The binder covers a surface of arsenate reductase from Neisseriales made of a helix with several small side chains and neighbouring loops rich in arginine. It is an antibody Fv, numbered sequentially along each chain. Its residues are marked heavy or light, and unmarked residues belong to the target. Every structure and binding effect described here is a computed prediction, with no measurement behind it.

Target: MRVQYYHNPACSKSRQGLATLQARGIEVELVSYLQQPPSVEELDRLLQRLGMDDPRQLMRQQEAEFKELGLAEASLSRAHLLAAMVAHPRLIERPIVVCGEQALVARPSERLAPWLDALFGASAA

Starting design: VH: EVQLVESGGGLVQPGGSLRLSCAASGYTLSKYEMNWVRQAPGKGLEWVGMIFALVNSTRYNQKFKDRFTISVDKSKNTLYLQMNSLRAEDTAVYYCARDDDDDYDDDLKYWGQGTLVTVSS VL: DIQMTQSPSSLSASVGDRVTITCRASKTIDIYLAWYQQKPGKAPKLLIYSSDRLASGVPSRFSGSGSGTDFTLTISSLQPEDFATYYCQQLGYEQFTFGQGTKVEIK

Co-folded model of the target and the binder:
Amino acid sequence: MRVQYYHNPACSKSRQGLATLQARGIEVELVSYLQQPPSVEELDRLLQRLGMDDPRQLMRQQEAEFKELGLAEASLSRAHLLAAMVAHPRLIERPIVVCGEQALVARPSERLAPWLDALFGASAA
Amino acid sequence: EVQLVESGGGLVQPGGSLRLSCAASGYTLSKYEMNWVRQAPGKGLEWVGMIFALVNSTRYNQKFKDRFTISVDKSKNTLYLQMNSLRAEDTAVYYCARDDDDDYDDDLKYWGQGTLVTVSS
Amino acid sequence: DIQMTQSPSSLSASVGDRVTITCRASKTIDIYLAWYQQKPGKAPKLLIYSSDRLASGVPSRFSGSGSGTDFTLTISSLQPEDFATYYCQQLGYEQFTFGQGTKVEIK
Repeated sequence: MRVQYYHNPACSKSRQGLATLQARGIEVELVSYLQQPPSVEELDRLLQRLGMDDPRQLMRQQEAEFKELGLAEASLSRAHLLAAMVAHPRLIERPIVVCGEQALVARPSERLAPWLDALFGASAA
Repeated sequence: EVQLVESGGGLVQPGGSLRLSCAASGYTLSKYEMNWVRQAPGKGLEWVGMIFALVNSTRYNQKFKDRFTISVDKSKNTLYLQMNSLRAEDTAVYYCARDDDDDYDDDLKYWGQGTLVTVSS
Repeated sequence: DIQMTQSPSSLSASVGDRVTITCRASKTIDIYLAWYQQKPGKAPKLLIYSSDRLASGVPSRFSGSGSGTDFTLTISSLQPEDFATYYCQQLGYEQFTFGQGTKVEIK
């Protein structure tokens, strides 16, 4: 089975998740989301797979852009929040693993192995 | 809290071998990327390599390929650097270092005090 | 392999001076650059991550800027404790390359 992986090479959790996938022999399609941000439509589907109703749940809220763009304002529409993530992809939390209709934010990195076990069965050794 | 203590440095002849240790406390070492960084006297920092021991993933500075090996003993919560075929230019202070556990673009936040390796006849 | 070149190699400055140090990558590293401060006999200390984000507990007189290949560390008003050597490090590729360092000395 193949997974998509939203990867930031400067992020240790992103590197750790990638190493975990590779150690299991899982085929990985890297998504370089900082260079080629996902579309609003792709982000919307991603939030659905993640079970996140509020796009802010997928945002790095410590990023300066979160405050500077006023993204905490409750009256902002879903479309506005998604567009902000496309325009400012540093806002997107990482890493994200996508397999079919399921997705995971692999933070902390320890979440990934049990999630993969549920999807593909426990590692045979 | 988080503490890293290097040991095992000393004087070694060219062509010799030495194993450095980095004892970690305050966290489980295998859950983080652990790095070795060295600094020759009067020179800058040089990244040696790293290990993510949970899945036995390693990366090395190509310069040290085939001479240096990074490993972990999980039961002792200890990182190792095995250095073989040592040369005079390997004389340096060797640091172990770890990323920040809170993960907002993790860079090397925790460093040990270093251990000196001198390669000399 | 990515090479990181710092300028200048050293500089002399007085307390209160504005100090600017540059770091150039041999190819684009986007924003994946960190700055470290190191004092003699001590381990390095993280100052700036992701090009322009201040690490916890670092004074606001430190700031970073840049993306792609050209990056700058600025100390707006140099203090006595800022006399040290400064290093950039790229994290955009598998090999986490340091610059050669910039020594900031008291005039």

Heavy Phe52 packs against the target's Gln16, and heavy Ser57 grazes Ala19. What does heavy F52L/S57R do?

Prediction: Binding is predicted to be weaker, so the starting design remains the working design. The leucine still meets Gln16 and the arginine rests on Ala19, but heavy Val55 loses Ala19. A smaller side chain at heavy 52 or crowding by the arginine could be responsible.

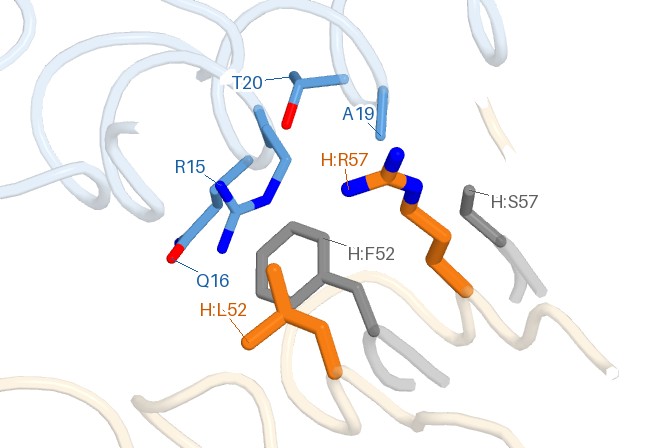
Heavy F52L/S57R near Gln16 and Ala19, with old side chains gray, new ones orange and target residues blue. Here and below, any dashes link polar atoms that lie close in one sampled model; the description keeps to bonds found in a majority of the models.

Heavy Glu33 forms a salt bridge with Arg15 and packs on it, Ser12 and Gln16, while heavy Asp100 has no steady contact. How does heavy E33N/D100Q fare?

Prediction: The pair is predicted to be severely damaging and is dropped. The complex has no reliable modelled arrangement, so new contacts cannot be read. Losing the charge opposite Arg15 is the likeliest cause, though neither mutation is tested alone.

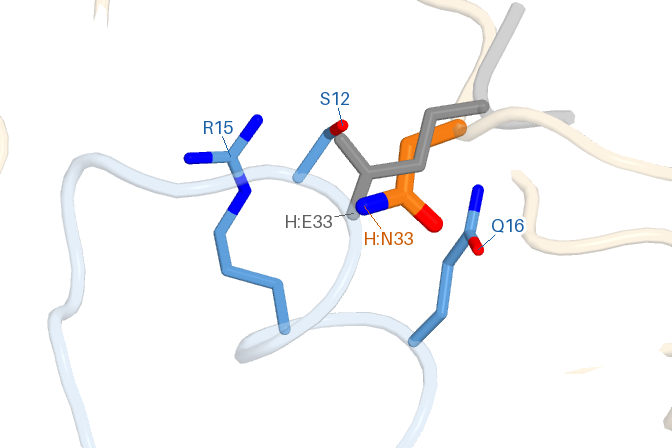
Heavy E33N with Ser12, Arg15 and Gln16.

Light Tyr32 lies against Asn8, Pro9, Ala10 and Leu34. Light Arg53 pairs with Glu63 and Glu65 but presses on the like-charged Arg90. What follows from light Y32D/R53K?

Prediction: The change is predicted to be neutral and is not kept. The aspartate retains only Ala10 but bridges to Arg90, and the lysine just brushes Glu63. Light Asp30 also takes over from light Asp52 in pairing with Arg90. Better charge matching there may offset the lost packing.

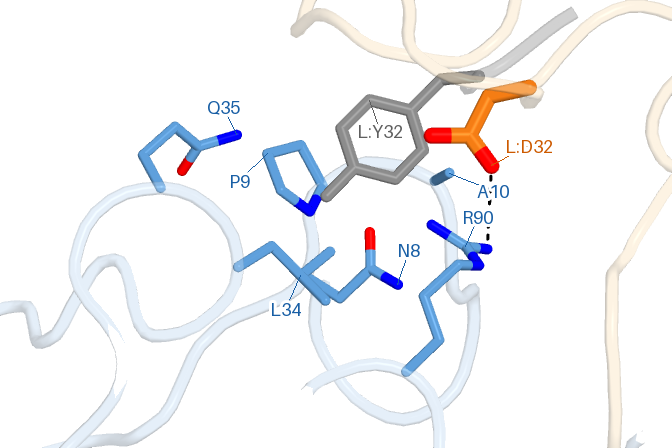
Light Y32D with Asn8, Pro9, Ala10, Leu34 and Arg90.

Heavy Asp105 makes salt bridges with Arg60 and Arg94, close to the like-charged Glu63. With heavy Ser57 at the edge of Ala19, what comes of heavy S57E/D105E?

Prediction: Predicted binding is weaker, and the working design stands. Heavy Glu57 still only grazes Ala19, and heavy Glu105 finds no steady partner. The lost bridges are a plausible cost, even though the charge at heavy 105 is preserved.

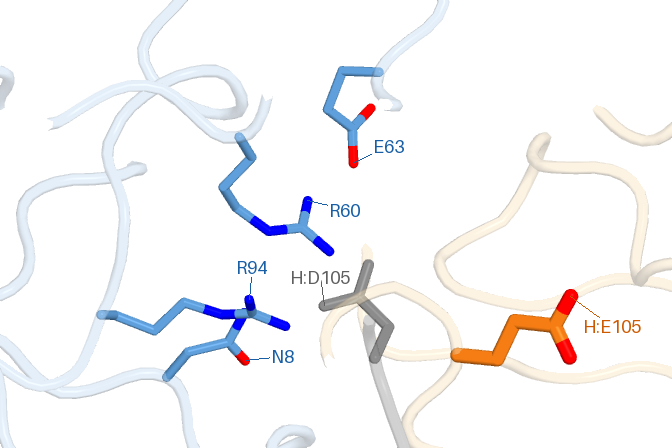
Heavy D105E with Arg60, Glu63 and Arg94.

Heavy Glu33 and heavy Phe52 both touch Gln16, and the glutamate also engages Ser12 and Arg15. What is the effect of heavy E33D/F52P?

Prediction: This step is predicted to be deleterious and is discarded. The aspartate keeps Ser12 and the Arg15 bridge but stops packing on Arg15 and Gln16, while the proline loses steady contact. Uncovering Gln16 probably matters more than the new packing of heavy Leu54 on Ser109 and light Ile31 on Leu34.

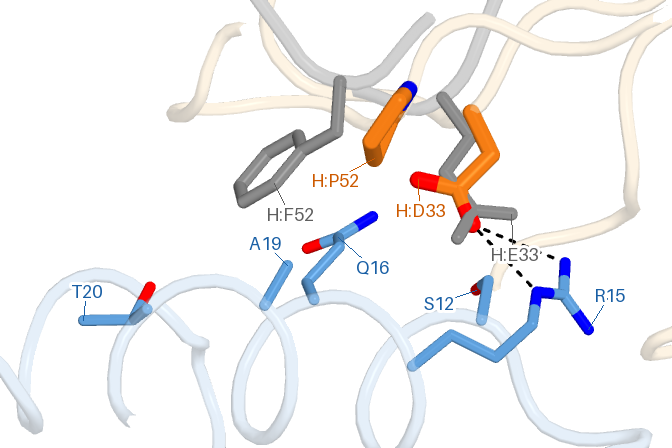
Heavy E33D/F52P with Ser12, Arg15 and Gln16.

Heavy Tyr104 rests on Gln62, and heavy Asp106 hydrogen-bonds to Ser12. What happens with heavy Y104T/D106M?

Prediction: The pair is predicted to be harmless, but offers no gain and is left behind. The threonine hydrogen-bonds to Arg94, including through the backbone, and the methionine packs on Ala10. Old and new contacts seem to be worth about the same.

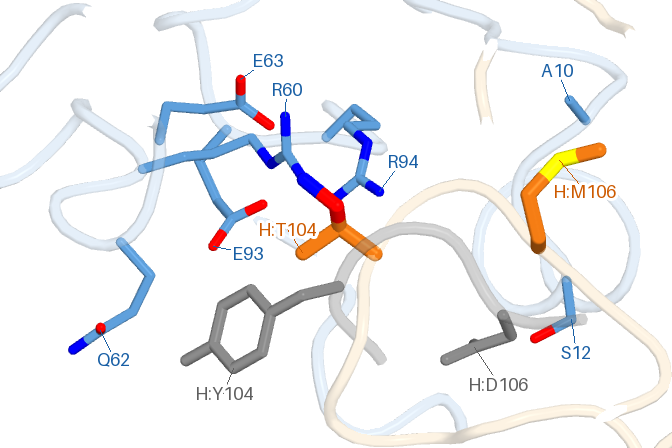
Heavy Y104T/D106M with Ala10, Ser12, Gln62 and Arg94.

Heavy Val55 sits on Ala19, Thr20 and Ala23 of the helix, and heavy Asp105 pairs with Arg60 and Arg94. How does heavy V55W/D105E compare?

Prediction: It is predicted to be harmful and is rejected. The glutamate keeps both bridges this time, but the tryptophan moves to Gln16 and Ser109, and heavy Glu33 stops packing on Arg15. The large ring probably fits poorly on the helix, a cost that gains elsewhere, such as heavy Asp101 pairing with Arg107, do not repay.

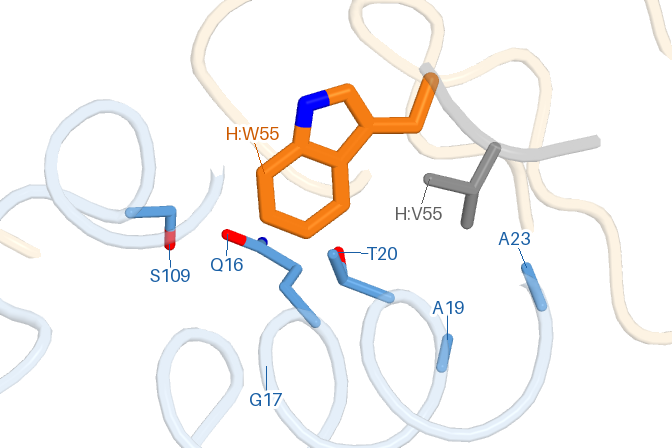
Heavy V55W with Gln16, Ala19, Thr20, Ala23 and Ser109.

Heavy Lys31 lies against Glu110, and light Leu91 against Ala10. What does heavy K31D/light L91I bring?

Prediction: Modelled binding is weaker, so neither mutation is kept. The isoleucine still touches Ala10, while the aspartate puts a negative charge beside Glu110. That repulsion is the most apparent explanation.

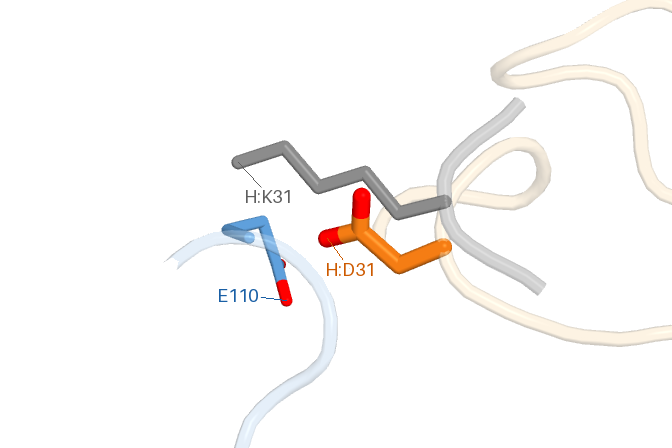
Heavy K31D with Glu110.

Given heavy Val55 on the helix and heavy Asp105 bridging Arg60 and Arg94, where does heavy V55L/D105W lead?

Prediction: The step is predicted to be damaging, leaving the working design unchanged. The leucine trades the valine's contacts for Gln16, and the tryptophan has no steady partner. Light Arg53 also loses its bridge to Glu63. Both the vacated helix patch and the missing salt bridges may contribute.

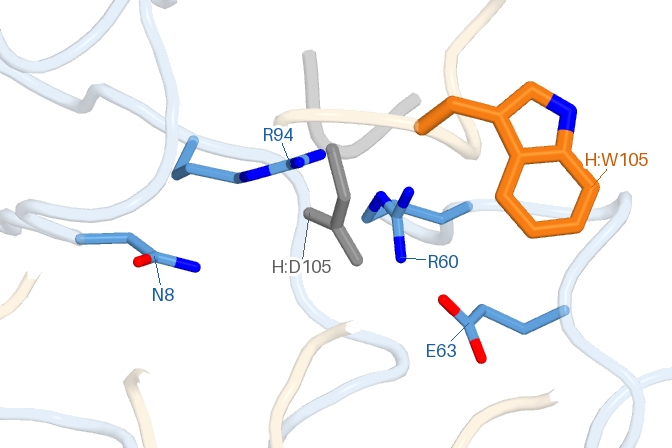
Heavy D105W with Arg60, Glu63 and Arg94.

Heavy Lys31 touches Glu110, and heavy Val55 covers Ala19, Thr20 and Ala23. What about heavy K31A/V55H?

Prediction: These mutations are predicted to be deleterious together and are set aside. The alanine loses Glu110. The histidine packs on Gln16 and hydrogen-bonds to Thr20 but leaves both helix alanines, and heavy Glu33 loses its packing on Arg15. A polar bond may be a poor substitute for the valine's nonpolar fit.

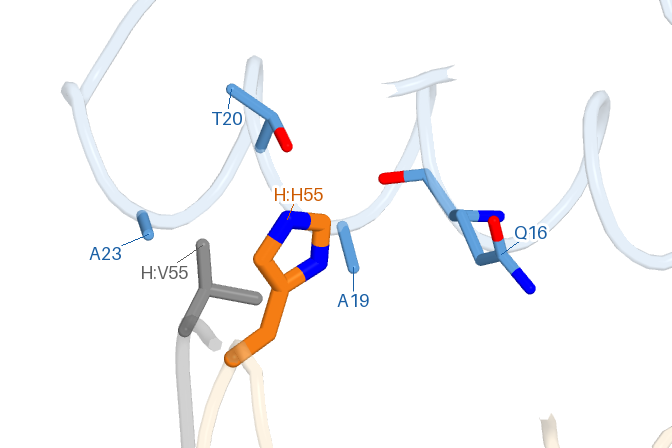
Heavy V55H with Gln16, Ala19, Thr20 and Ala23.

Heavy Ser57 skims Ala19, and light Tyr32 spans Asn8, Pro9, Ala10 and Leu34. What results from heavy S57A/light Y32L?

Prediction: Weaker binding is predicted, and the pair is dropped. The alanine behaves much like the serine, but the leucine holds only Ala10, and light Asp30 loses its hydrogen bond to Gln35. Unlike the earlier aspartate, leucine offers Arg90 no charge to make up for the missing ring, which may explain the difference.

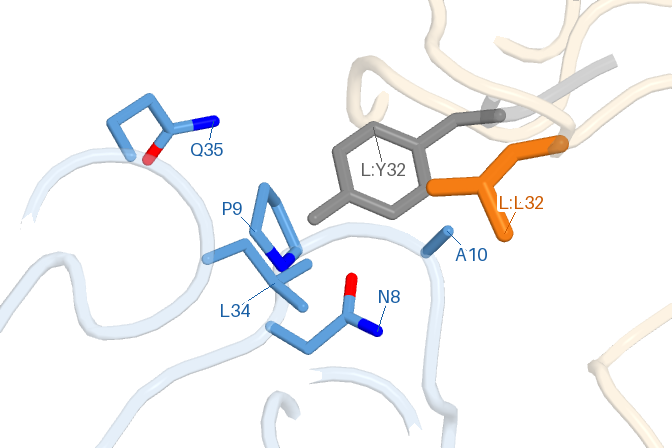
Light Y32L with Asn8, Pro9, Ala10, Leu34 and Gln35.

Starting again from heavy Val55 on the helix and heavy Asp105 beside Arg60 and Arg94, how does heavy V55L/D105N do?

Prediction: It is predicted to be harmful and is not adopted. Here the leucine keeps Ala19 and Thr20 but misses Ala23, and the asparagine makes no steady contact. An amide resembles aspartate in shape yet cannot form salt bridges, which is probably part of the cost.

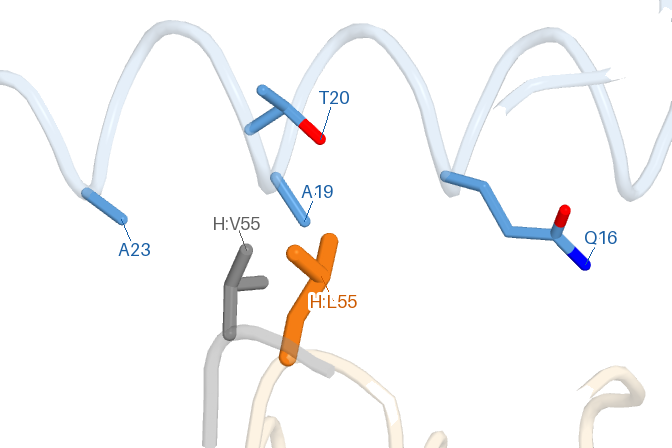
Heavy V55L with Gln16, Ala19, Thr20 and Ala23.

Light Arg53 pairs with Glu63 and Glu65 while crowding Arg90, and light Leu91 packs on Ala10. What does light R53K/L91Y do?

Prediction: Predicted binding is stronger, and this becomes the working design. The lysine has no steady contact, and the tyrosine stays on Ala10. Light Asp30 leaves Gln35 and bridges to Arg90, while light Tyr32 gives up Pro9 and hydrogen-bonds to Asn8. Relief of repulsion at Arg90 and a larger cover for Ala10 may both help, but their shares cannot be separated.

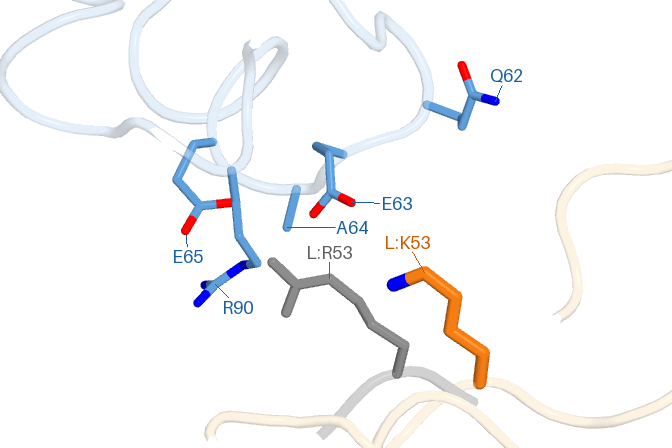
Light R53K with Glu63, Glu65 and Arg90.

Heavy Phe52 packs on Gln16, whereas heavy Asp102 has no steady partner. What comes of heavy F52W/D102E?

Prediction: The pair is predicted to be tolerated, without improvement, and is not carried forward. The tryptophan reaches Ala19 as well as Gln16, and the glutamate remains unengaged. Heavy Tyr104 gains Arg60, but heavy Val55 loses Thr20, so gains and losses may cancel.

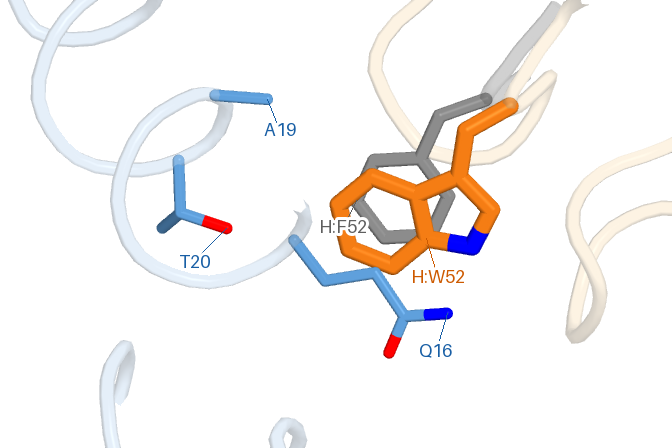
Heavy F52W with Gln16, Ala19 and Thr20.

Light Glu94 only brushes His7, Pro9, Arg15 and Leu18. With heavy Phe52 still on Gln16, how does heavy F52Y/light E94I fare?

Prediction: This step is predicted to be beneficial, and both mutations join the working design. The tyrosine keeps Gln16, and the isoleucine packs on Arg15. Heavy Glu33 picks up packing on Ser12, and heavy Arg59 no longer sits close to the like-charged Arg15. A better fit around Arg15, whose stem can accept nonpolar contact, is a reasonable guess, though the tyrosine may contribute too.

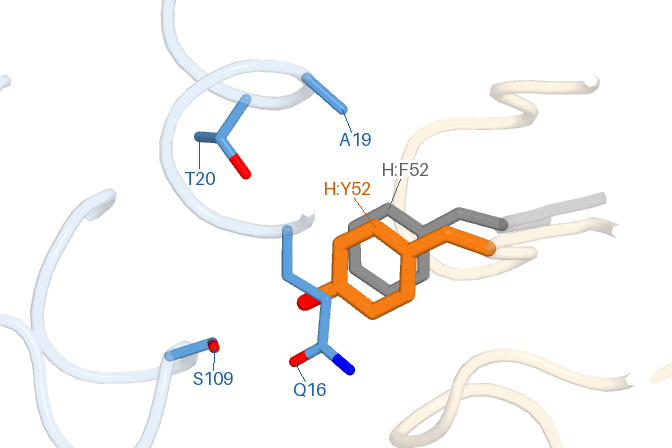
Heavy F52Y with Gln16, Ala19 and Thr20.

Heavy Tyr104 lies on Gln62, and light Gly92 just reaches Pro9 and Ala10. What follows from heavy Y104T/light G92A?

Prediction: A neutral effect is predicted, and the working design stays as it is. The threonine makes backbone hydrogen bonds with Arg60 and Arg94, while the alanine adds no real contact. As before, polar bonds appear to compensate for the ring's packing.

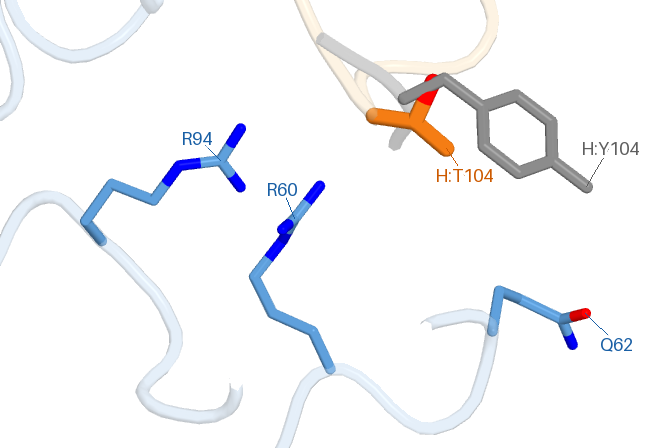
Heavy Y104T with Arg60, Gln62 and Arg94.

Heavy Leu54 grazes Glu110, and heavy Asp100 has no steady contact. What is the effect of heavy L54E/D100G?

Prediction: The pair is predicted to be advantageous and enters the working design. Neither new residue steadily touches the target, although heavy Tyr104 gains a hydrogen bond to the backbone of Gln62. Glycine may let that loop settle differently, but the contacts do not really explain the result.

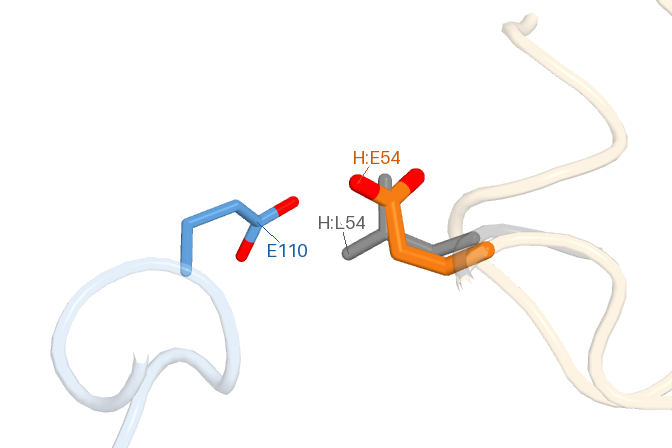
Heavy L54E with Glu110.

The best design overall carries heavy F52Y/L54E/D100G and light R53K/L91Y/E94I. Its interface is modelled with confidence, and its predicted binding is far stronger than that of the starting design.

Final design: VH: EVQLVESGGGLVQPGGSLRLSCAASGYTLSKYEMNWVRQAPGKGLEWVGMIYAEVNSTRYNQKFKDRFTISVDKSKNTLYLQMNSLRAEDTAVYYCARDGDDDYDDDLKYWGQGTLVTVSS VL: DIQMTQSPSSLSASVGDRVTITCRASKTIDIYLAWYQQKPGKAPKLLIYSSDKLASGVPSRFSGSGSGTDFTLTISSLQPEDFATYYCQQYGYIQFTFGQGTKVEIK

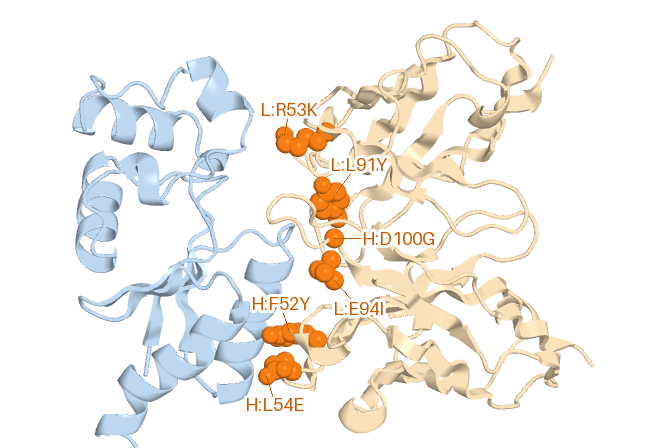
The whole final complex, with the target pale blue, the binder pale orange and side chains that differ from the start as orange spheres.

What does this target want from a binder? Since mutations came in pairs, preferences at single positions are inferences. Along the helix, the predictions favor glutamate at heavy 33 opposite Arg15, an aromatic ring at heavy 52 on Gln16, and a compact valine at heavy 55 over Ala19, Thr20 and Ala23. They also favor isoleucine at light 94 against Arg15, and tyrosines at light 32 and 91 around Ala10.

Across the loops, the favored design meets arginines with acids: light Asp30 at Arg90, heavy Asp103 at Arg107 and heavy Asp106 at Arg94. Heavy Asp99 hydrogen-bonds to Ser12, and heavy 104 accepts tyrosine or threonine. Heavy Asp105 is worth keeping, since every step replacing it weakens predicted binding, although its bridges are absent from the final model.

The predictions argue against removing the charge at heavy 33, shrinking heavy 52, enlarging heavy 55, placing an acid at heavy 31 beside Glu110, or giving up the ring at light 32 with nothing in return.